Designing a minibinder for a MarR family regulator

The target is a DNA-binding MarR family transcriptional regulator from Hyphomicrobiales.

Target sequence: MENSDKPTLPFQSKAEWPFYWITRVSARYTFEMDRLLKQQGLDVSRWRVLSSLREHGNLSVSEIAEFCILKLNTTTKIVQRMAAEGLVKTRVSPSDARVTEVSLTEAGAEAGLKAAKTASRVFERTFTDISEDDLRRVNQVLEEIFERLA

Starting binder: GFDFDFDNMDPYEIAKIALEAYLNGDKELLQYILKNAGGIEEFILFVVSLDGYSEEDKFDFIEYLLFYF

The two are predicted to dock like this:
Amino acid sequence: MENSDKPTLPFQSKAEWPFYWITRVSARYTFEMDRLLKQQGLDVSRWRVLSSLREHGNLSVSEIAEFCILKLNTTTKIVQRMAAEGLVKTRVSPSDARVTEVSLTEAGAEAGLKAAKTASRVFERTFTDISEDDLRRVNQVLEEIFERLA
Amino acid sequence: GFDFDFDNMDPYEIAKIALEAYLNGDKELLQYILKNAGGIEEFILFVVSLDGYSEEDKFDFIEYLLFYF
Repeated sequence: MENSDKPTLPFQSKAEWPFYWITRVSARYTFEMDRLLKQQGLDVSRWRVLSSLREHGNLSVSEIAEFCILKLNTTTKIVQRMAAEGLVKTRVSPSDARVTEVSLTEAGAEAGLKAAKTASRVFERTFTDISEDDLRRVNQVLEEIFERLA
Repeated sequence: GFDFDFDNMDPYEIAKIALEAYLNGDKELLQYILKNAGGIEEFILFVVSLDGYSEEDKFDFIEYLLFYF
């Protein structure tokens, strides 16, 4: 009866666990991006904010927090710092005084574009010898896993 | 006990204190910070950017954070 419970884990080593590699790939990518972004006067937290604004246009601080997967208080501090650095502007929403709207400055848009080009170069180098079919298959599997964990 | 005002602290400073607690083996302080200061994704984001620490130490801590769940 206990024979069906004999293996307590589906794999014998960490390297056979997909989550082991997902975690390590994510961390290494984040380190590489931060290192390159530091050469541009940015870091990964600023890059997440710039990327959200580039993709979605003007956003409230709370919308940025949702997209960046950060607490509102943390996001407020990052946005305030970026505003002091001239990368973003803030204003009280004309339609709701409780809402702070955030937009890119010209400098912020330029920084965001430069960071996006850096990310594209990292992607190209990382996936150079990985076929389009393999990349599509990886994305399909990862997306399915993501949905099953919800 | 510990007396941190995390809501008013710089997130880079919180990450620094957490990394140093990890490296010094201060498990009690580290667990307090992890329970009270923010999500693991936030710690990873700010730890990566810390100056003055080796990439190996930061990576080791980030692996710990992701396994802590």

All structures and binding outcomes here are computed predictions, with no experimental measurements behind them.

1. Problem: Is the binder predicted to bind better with S49K and F59T? Solution: No, far worse, so the starting design stays. S49 hydrogen-bonds to the target's D34 and K38, while F59 in helix 4 rests against its R24, A27 and F31. The variant cannot be placed reliably on the target. A long, positive lysine may suit the space beside K38 poorly, but either replacement could be responsible.

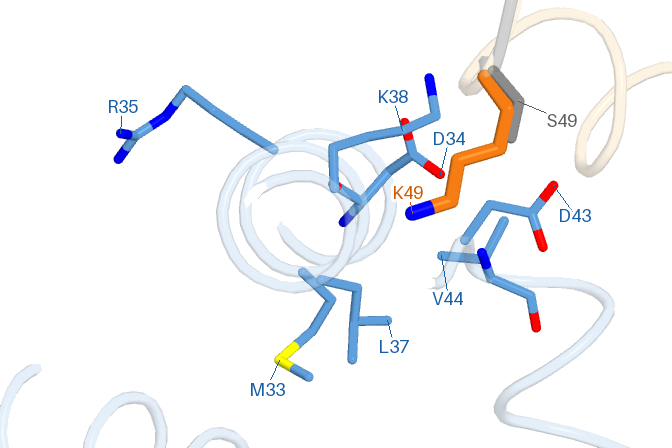
S49K laid onto the earlier design's pose near target D34, K38 and D43, with the old side chain gray, the new one orange and target residues blue. Throughout, dashed lines are the polar contacts of just the one model drawn; the text counts only contacts that most of the models share.

2. Problem: Identify the predicted impact of D10N and E41D on binding strength. Solution: It decreases sharply, and neither is kept. Loop residue D10 forms a salt bridge with the target's R81, whereas E41 only grazes its I69. No convincing complex emerges for the variant. Neutralizing D10 is a plausible cause, though the replacements are not tested separately.

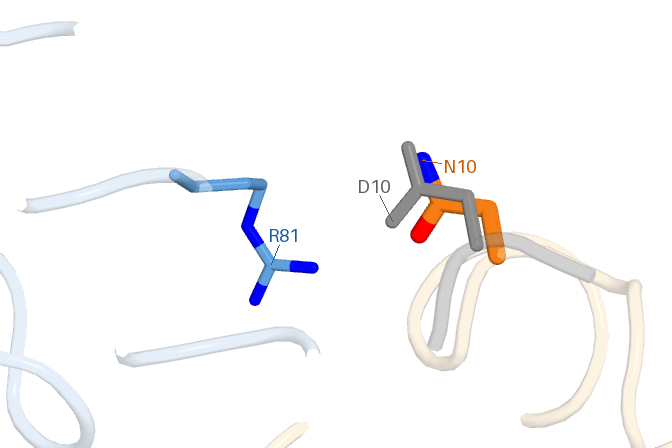
D10N beside target R81.

3. Problem: If we swap in G39T and F67E, is the binder expected to hold on any differently? Solution: Yes, it holds on better, and both are carried forward. Neither position had a lasting target contact, and loop residue T39 still has none. E67 in helix 4 now forms a salt bridge with the target's K14. That charge pairing may outweigh the contacts lost at binder A37 and F59, although T39 could also contribute.

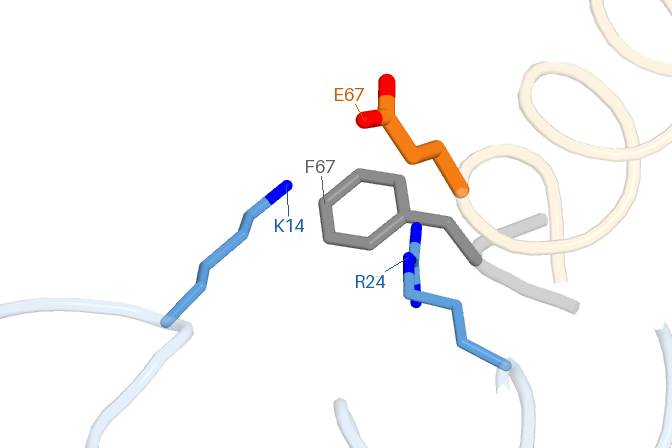
F67E with target K14 and R24.

4. Problem: Is the V47T, V48A variant a stronger or weaker predicted binder than the best design so far? Solution: Neither; it is about on par and is not kept. Position 47 stays clear of the target. V48 in helix 3 lies against the target's T30, F31 and D34, while the smaller alanine reaches only F31. New contacts from binder E41 and F59 may compensate.

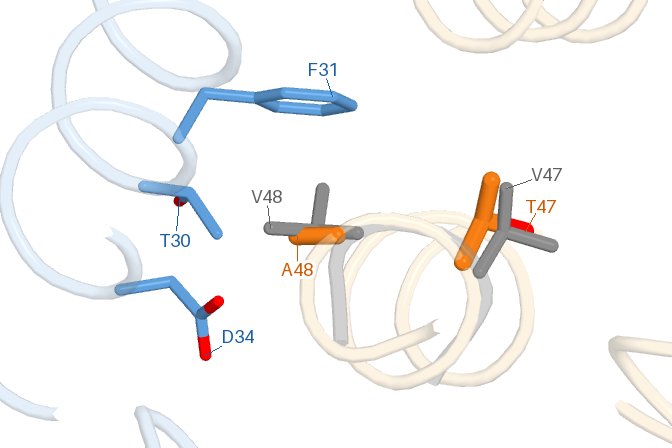
V48A and V47T with target T30, F31 and D34.

5. Problem: Is the E55K, F59G variant predicted to be the better binder? Solution: No, it is comparable, and neither replacement is adopted. In the best design so far, E55 only brushes the target's F31 and R35, and F59 has no persistent contact. K55 makes none either, and G59 just skims F31. In this pose there seems little to lose at these helix 4 positions.

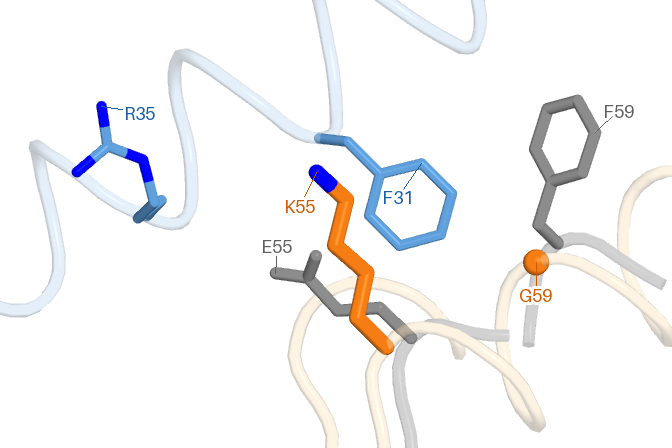
E55K and F59G with target F31 and R35.

6. Problem: How do D7I and E42F change predicted affinity? Solution: They probably lower it, so both are dropped. E42 in helix 3 nestles against the target's L70, K71 and T74, hydrogen-bonding to the K71 backbone and to T74. Phenylalanine cannot make those bonds and touches only T74. I7 gains packing against target N73, but the backbone bonds from positions 7 and 9 to target K77 disappear. The lost hydrogen bonds likely outweigh the added nonpolar contact.

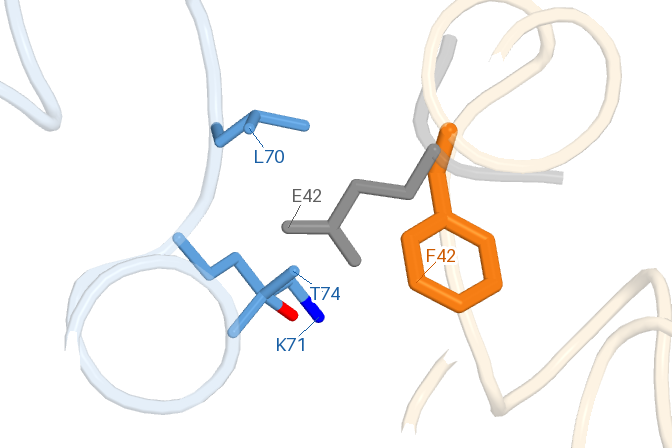
E42F with target L70, K71 and T74.

7. Problem: Does the modelled binder bind better with S49A and E63I? Solution: Yes, better, and both are carried forward. A49 gives up the hydrogen bond to target D34 but keeps its backbone bond to K38. Position 63 trades a salt bridge with target R24 for packing against T23 and R24. Binder F59 regains contact with R24 and A27, while E67 loses its bridge to K14. Closer nonpolar packing along helix 4 may explain the gain.

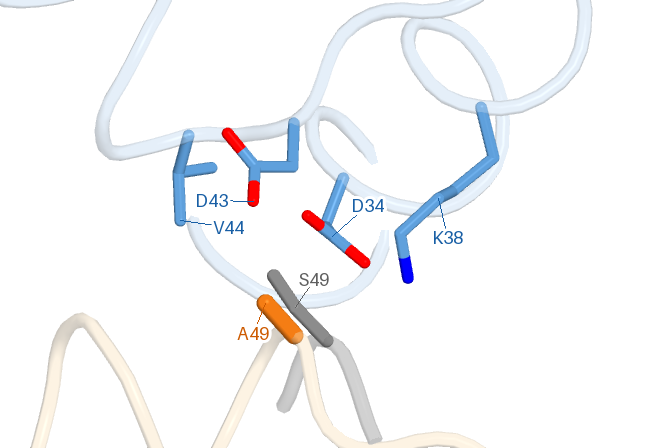
S49A with target D34, K38, D43 and V44.

8. Problem: Identify the impact of A37V and F46L on computed binding strength. Solution: It falls steeply, and both are discarded. Loop position 37 only grazes the target's K71 with either side chain. F46 in helix 3 spans the target's S45, T74 and I78, but leucine reaches only T74. Binder Y12 also loses its hydrogen bond to target R46. The aromatic ring appears to fill space that leucine cannot.

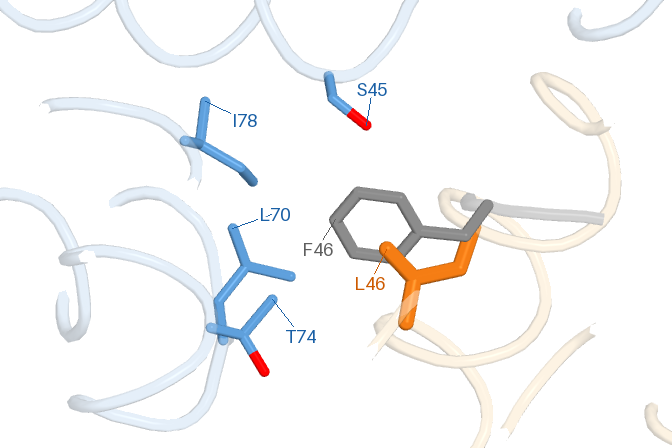
F46L with target S45, L70, T74 and I78.

9. Problem: If we swap in F46L and E55W, does the predicted hold change? Solution: Yes, it weakens greatly, so neither is kept. L46 now scarcely reaches target T74. E55 rests on target F31 in the best design so far, yet the larger tryptophan only brushes it. A second large drop with F46L strengthens the inference that the ring matters, without isolating it.

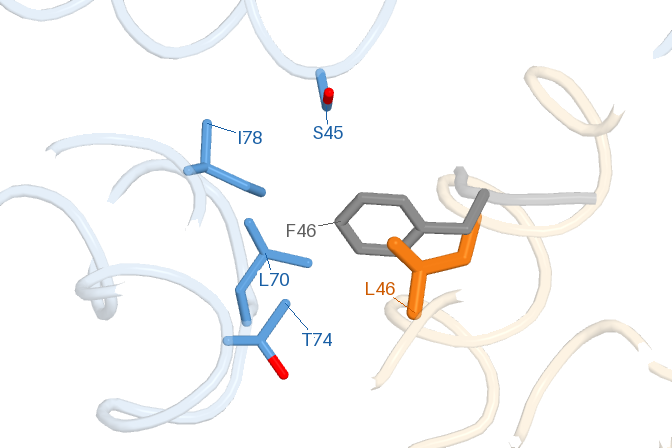
F46L with target S45, L70, T74 and I78.

10. Problem: Is the F59R, I62F variant expected to bind more strongly or more weakly? Solution: Much more weakly, and it is set aside. R59 keeps contact with target F31 but loses R24 and A27. F62 extends beyond F31 to the target's S26, A27 and T30, so broader contact does not ensure improvement. Since glycine at 59 was tolerated earlier, added charge near target R24 or crowding by F62 may matter more than the missing ring.

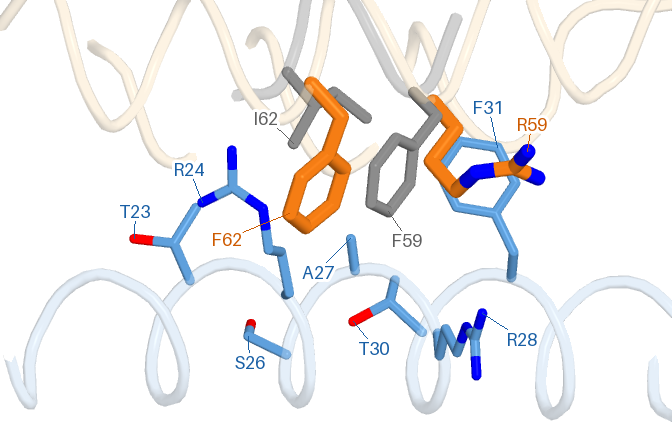
I62F and F59R with target R24, S26, A27, T30 and F31.

11. Problem: Is the Y12W, E41K variant predicted to be the better binder? Solution: No, it is far worse and is not adopted. Y12 in helix 1 hydrogen-bonds to the target's D43, S45 and R46 and leans on R81. Tryptophan lies against I78 and R81 but makes none of those bonds. Position 41 still touches target I69. Losing the tyrosine hydroxyl is the likelier cause, though the charge reversal may contribute.

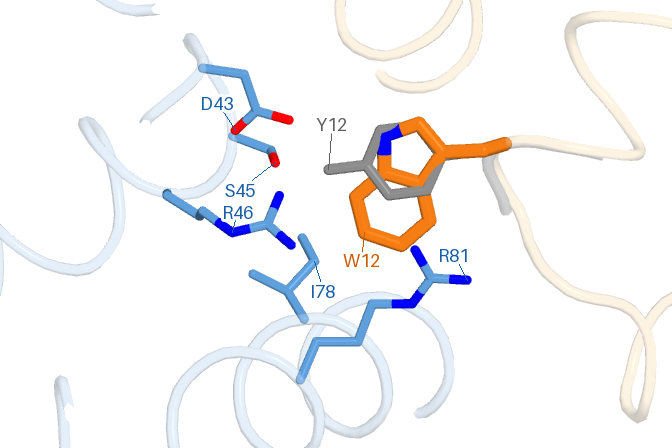
Y12W with target D43, S45, R46, I78 and R81.

12. Problem: How do E55K and K58H change modelled affinity? Solution: They probably lower it greatly, and both are dropped. K55 leaves target F31 and sits near the like-charged R35, while H58 keeps the contact that lysine made with F31. Repulsion is plausible, but E55K was tolerated in variant 5, so any penalty would depend on the pose or the accompanying replacement.

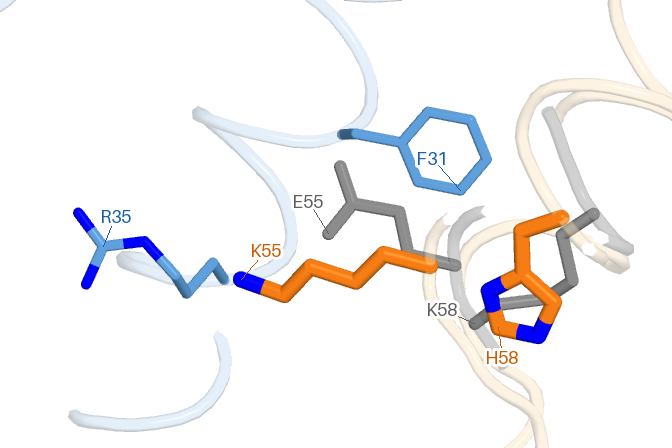
E55K and K58H with target F31 and R35.

13. Problem: Is binding predicted to improve with Y12F and L45K? Solution: No, it is far worse, so neither is kept. The variant finds no dependable binding pose. Y12F removes the hydroxyl that bonds to the target. L45K puts a charge where helix 3 tucks leucine among the target's V44, S45, R48 and L70. Either could destabilize the interface.

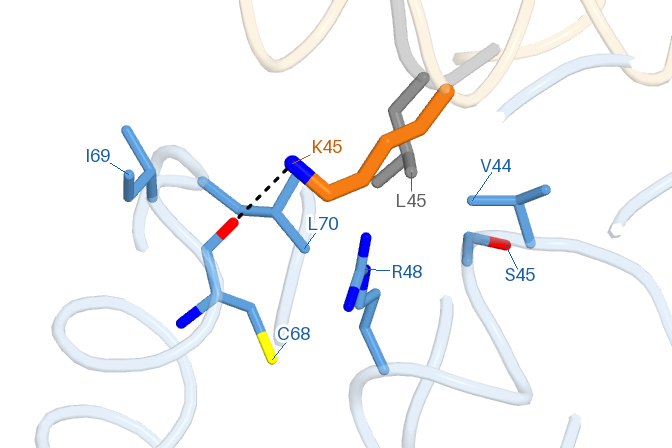
L45K with target V44, S45, R48 and L70.

14. Problem: Identify the predicted impact of A49S and L66I on binding strength. Solution: It increases, and both are carried forward. Restoring serine recovers the hydrogen bond to target D34 while preserving contact with K38 and D43. I66 rests on target T23 as leucine did, and binder I63 loses that contact. The recovered bond is a plausible reason, which hints that variant 7 owed its gain to E63I.

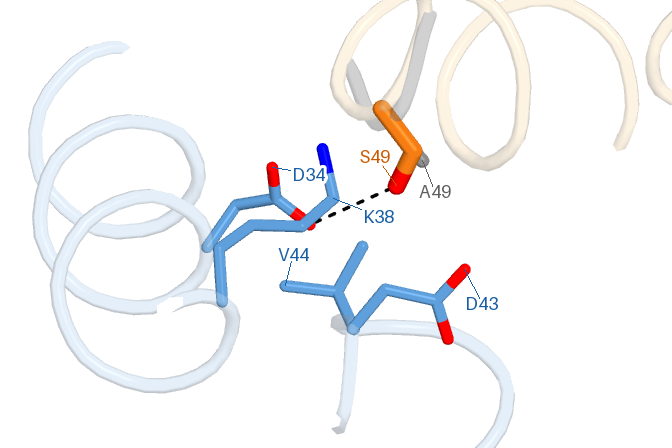
A49S with target D34, K38, D43 and V44.

15. Problem: If we swap in P11L and E55D, is the hold expected to differ? Solution: Yes, it loosens greatly, and both are discarded. P11 in helix 1 touches target T74, and leucine reaches K77 too. However, binder Y12 loses its bonds to target S45 and R46, and binder F46 loses contact with S45. The shorter D55 only skims target F31. The bulkier L11 may displace its neighbors from the target.

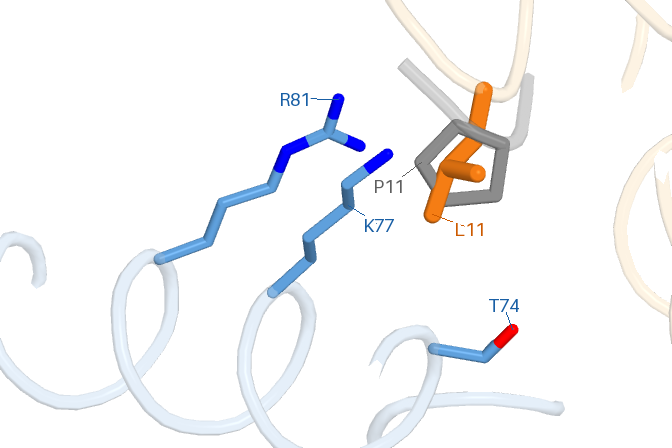
P11L with target T74, K77 and R81.

16. Problem: Is the V48A, E55D variant a stronger or weaker predicted binder? Solution: Far weaker, so it is not kept. V48 fits against the target's T30, F31, D34 and V44, whereas alanine only brushes T30, F31 and D34. D55 again withdraws from F31. V48A was tolerated in variant 4, so E55D, or shortening both side chains around F31 together, may be responsible.

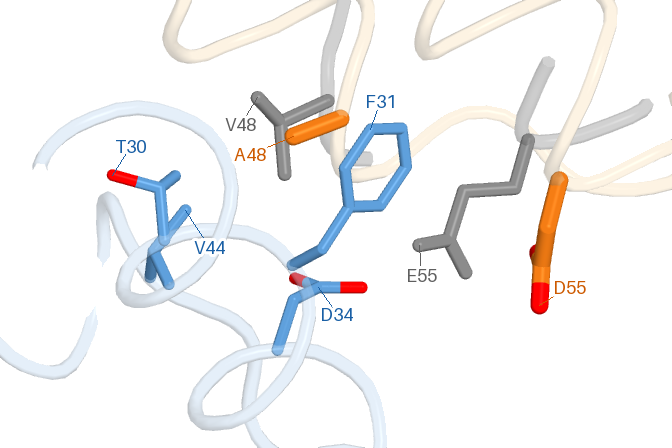
V48A and E55D with target T30, F31, D34 and V44.

The best design overall is variant 14, predicted to bind far better than the start. It carries G39T, E63I, L66I and F67E. In its model, T39 touches target K71 and E67 pairs with target R24.

Final binder: GFDFDFDNMDPYEIAKIALEAYLNGDKELLQYILKNAGTIEEFILFVVSLDGYSEEDKFDFIIYLIEYF

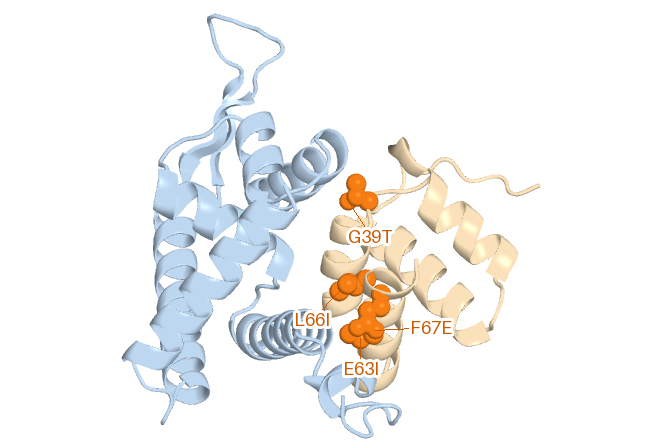
The final complex, with the target pale blue, the binder pale orange and side chains that differ from the start as orange spheres.

The predictions favor an interface centered on binder helix 3, though paired replacements leave each position's share uncertain. They favor leucine at 45 against target V44 and L70, and phenylalanine at 46 against T74 and I78. Polar anchors complete this core: binder Y12 bonds to target D43, S45 and R46, binder E42 to K71 and T74, and binder S49 to D34. Acidic binder residues at 10, 51 and 67 meet the target's R81, K38 and R24.

Around target F31, the models favor retaining binder V48, E55, K58, F59 and I62, although 48, 55 and 59 tolerate some change. Isoleucines at 63 and 66 suit target R24 and T23. The predictions argue against lysine at 45 or 49, leucine at 46, aspartate at 55, extra bulk at 11 or 62, and giving up the hydrogen-bonding groups at 12 or 42.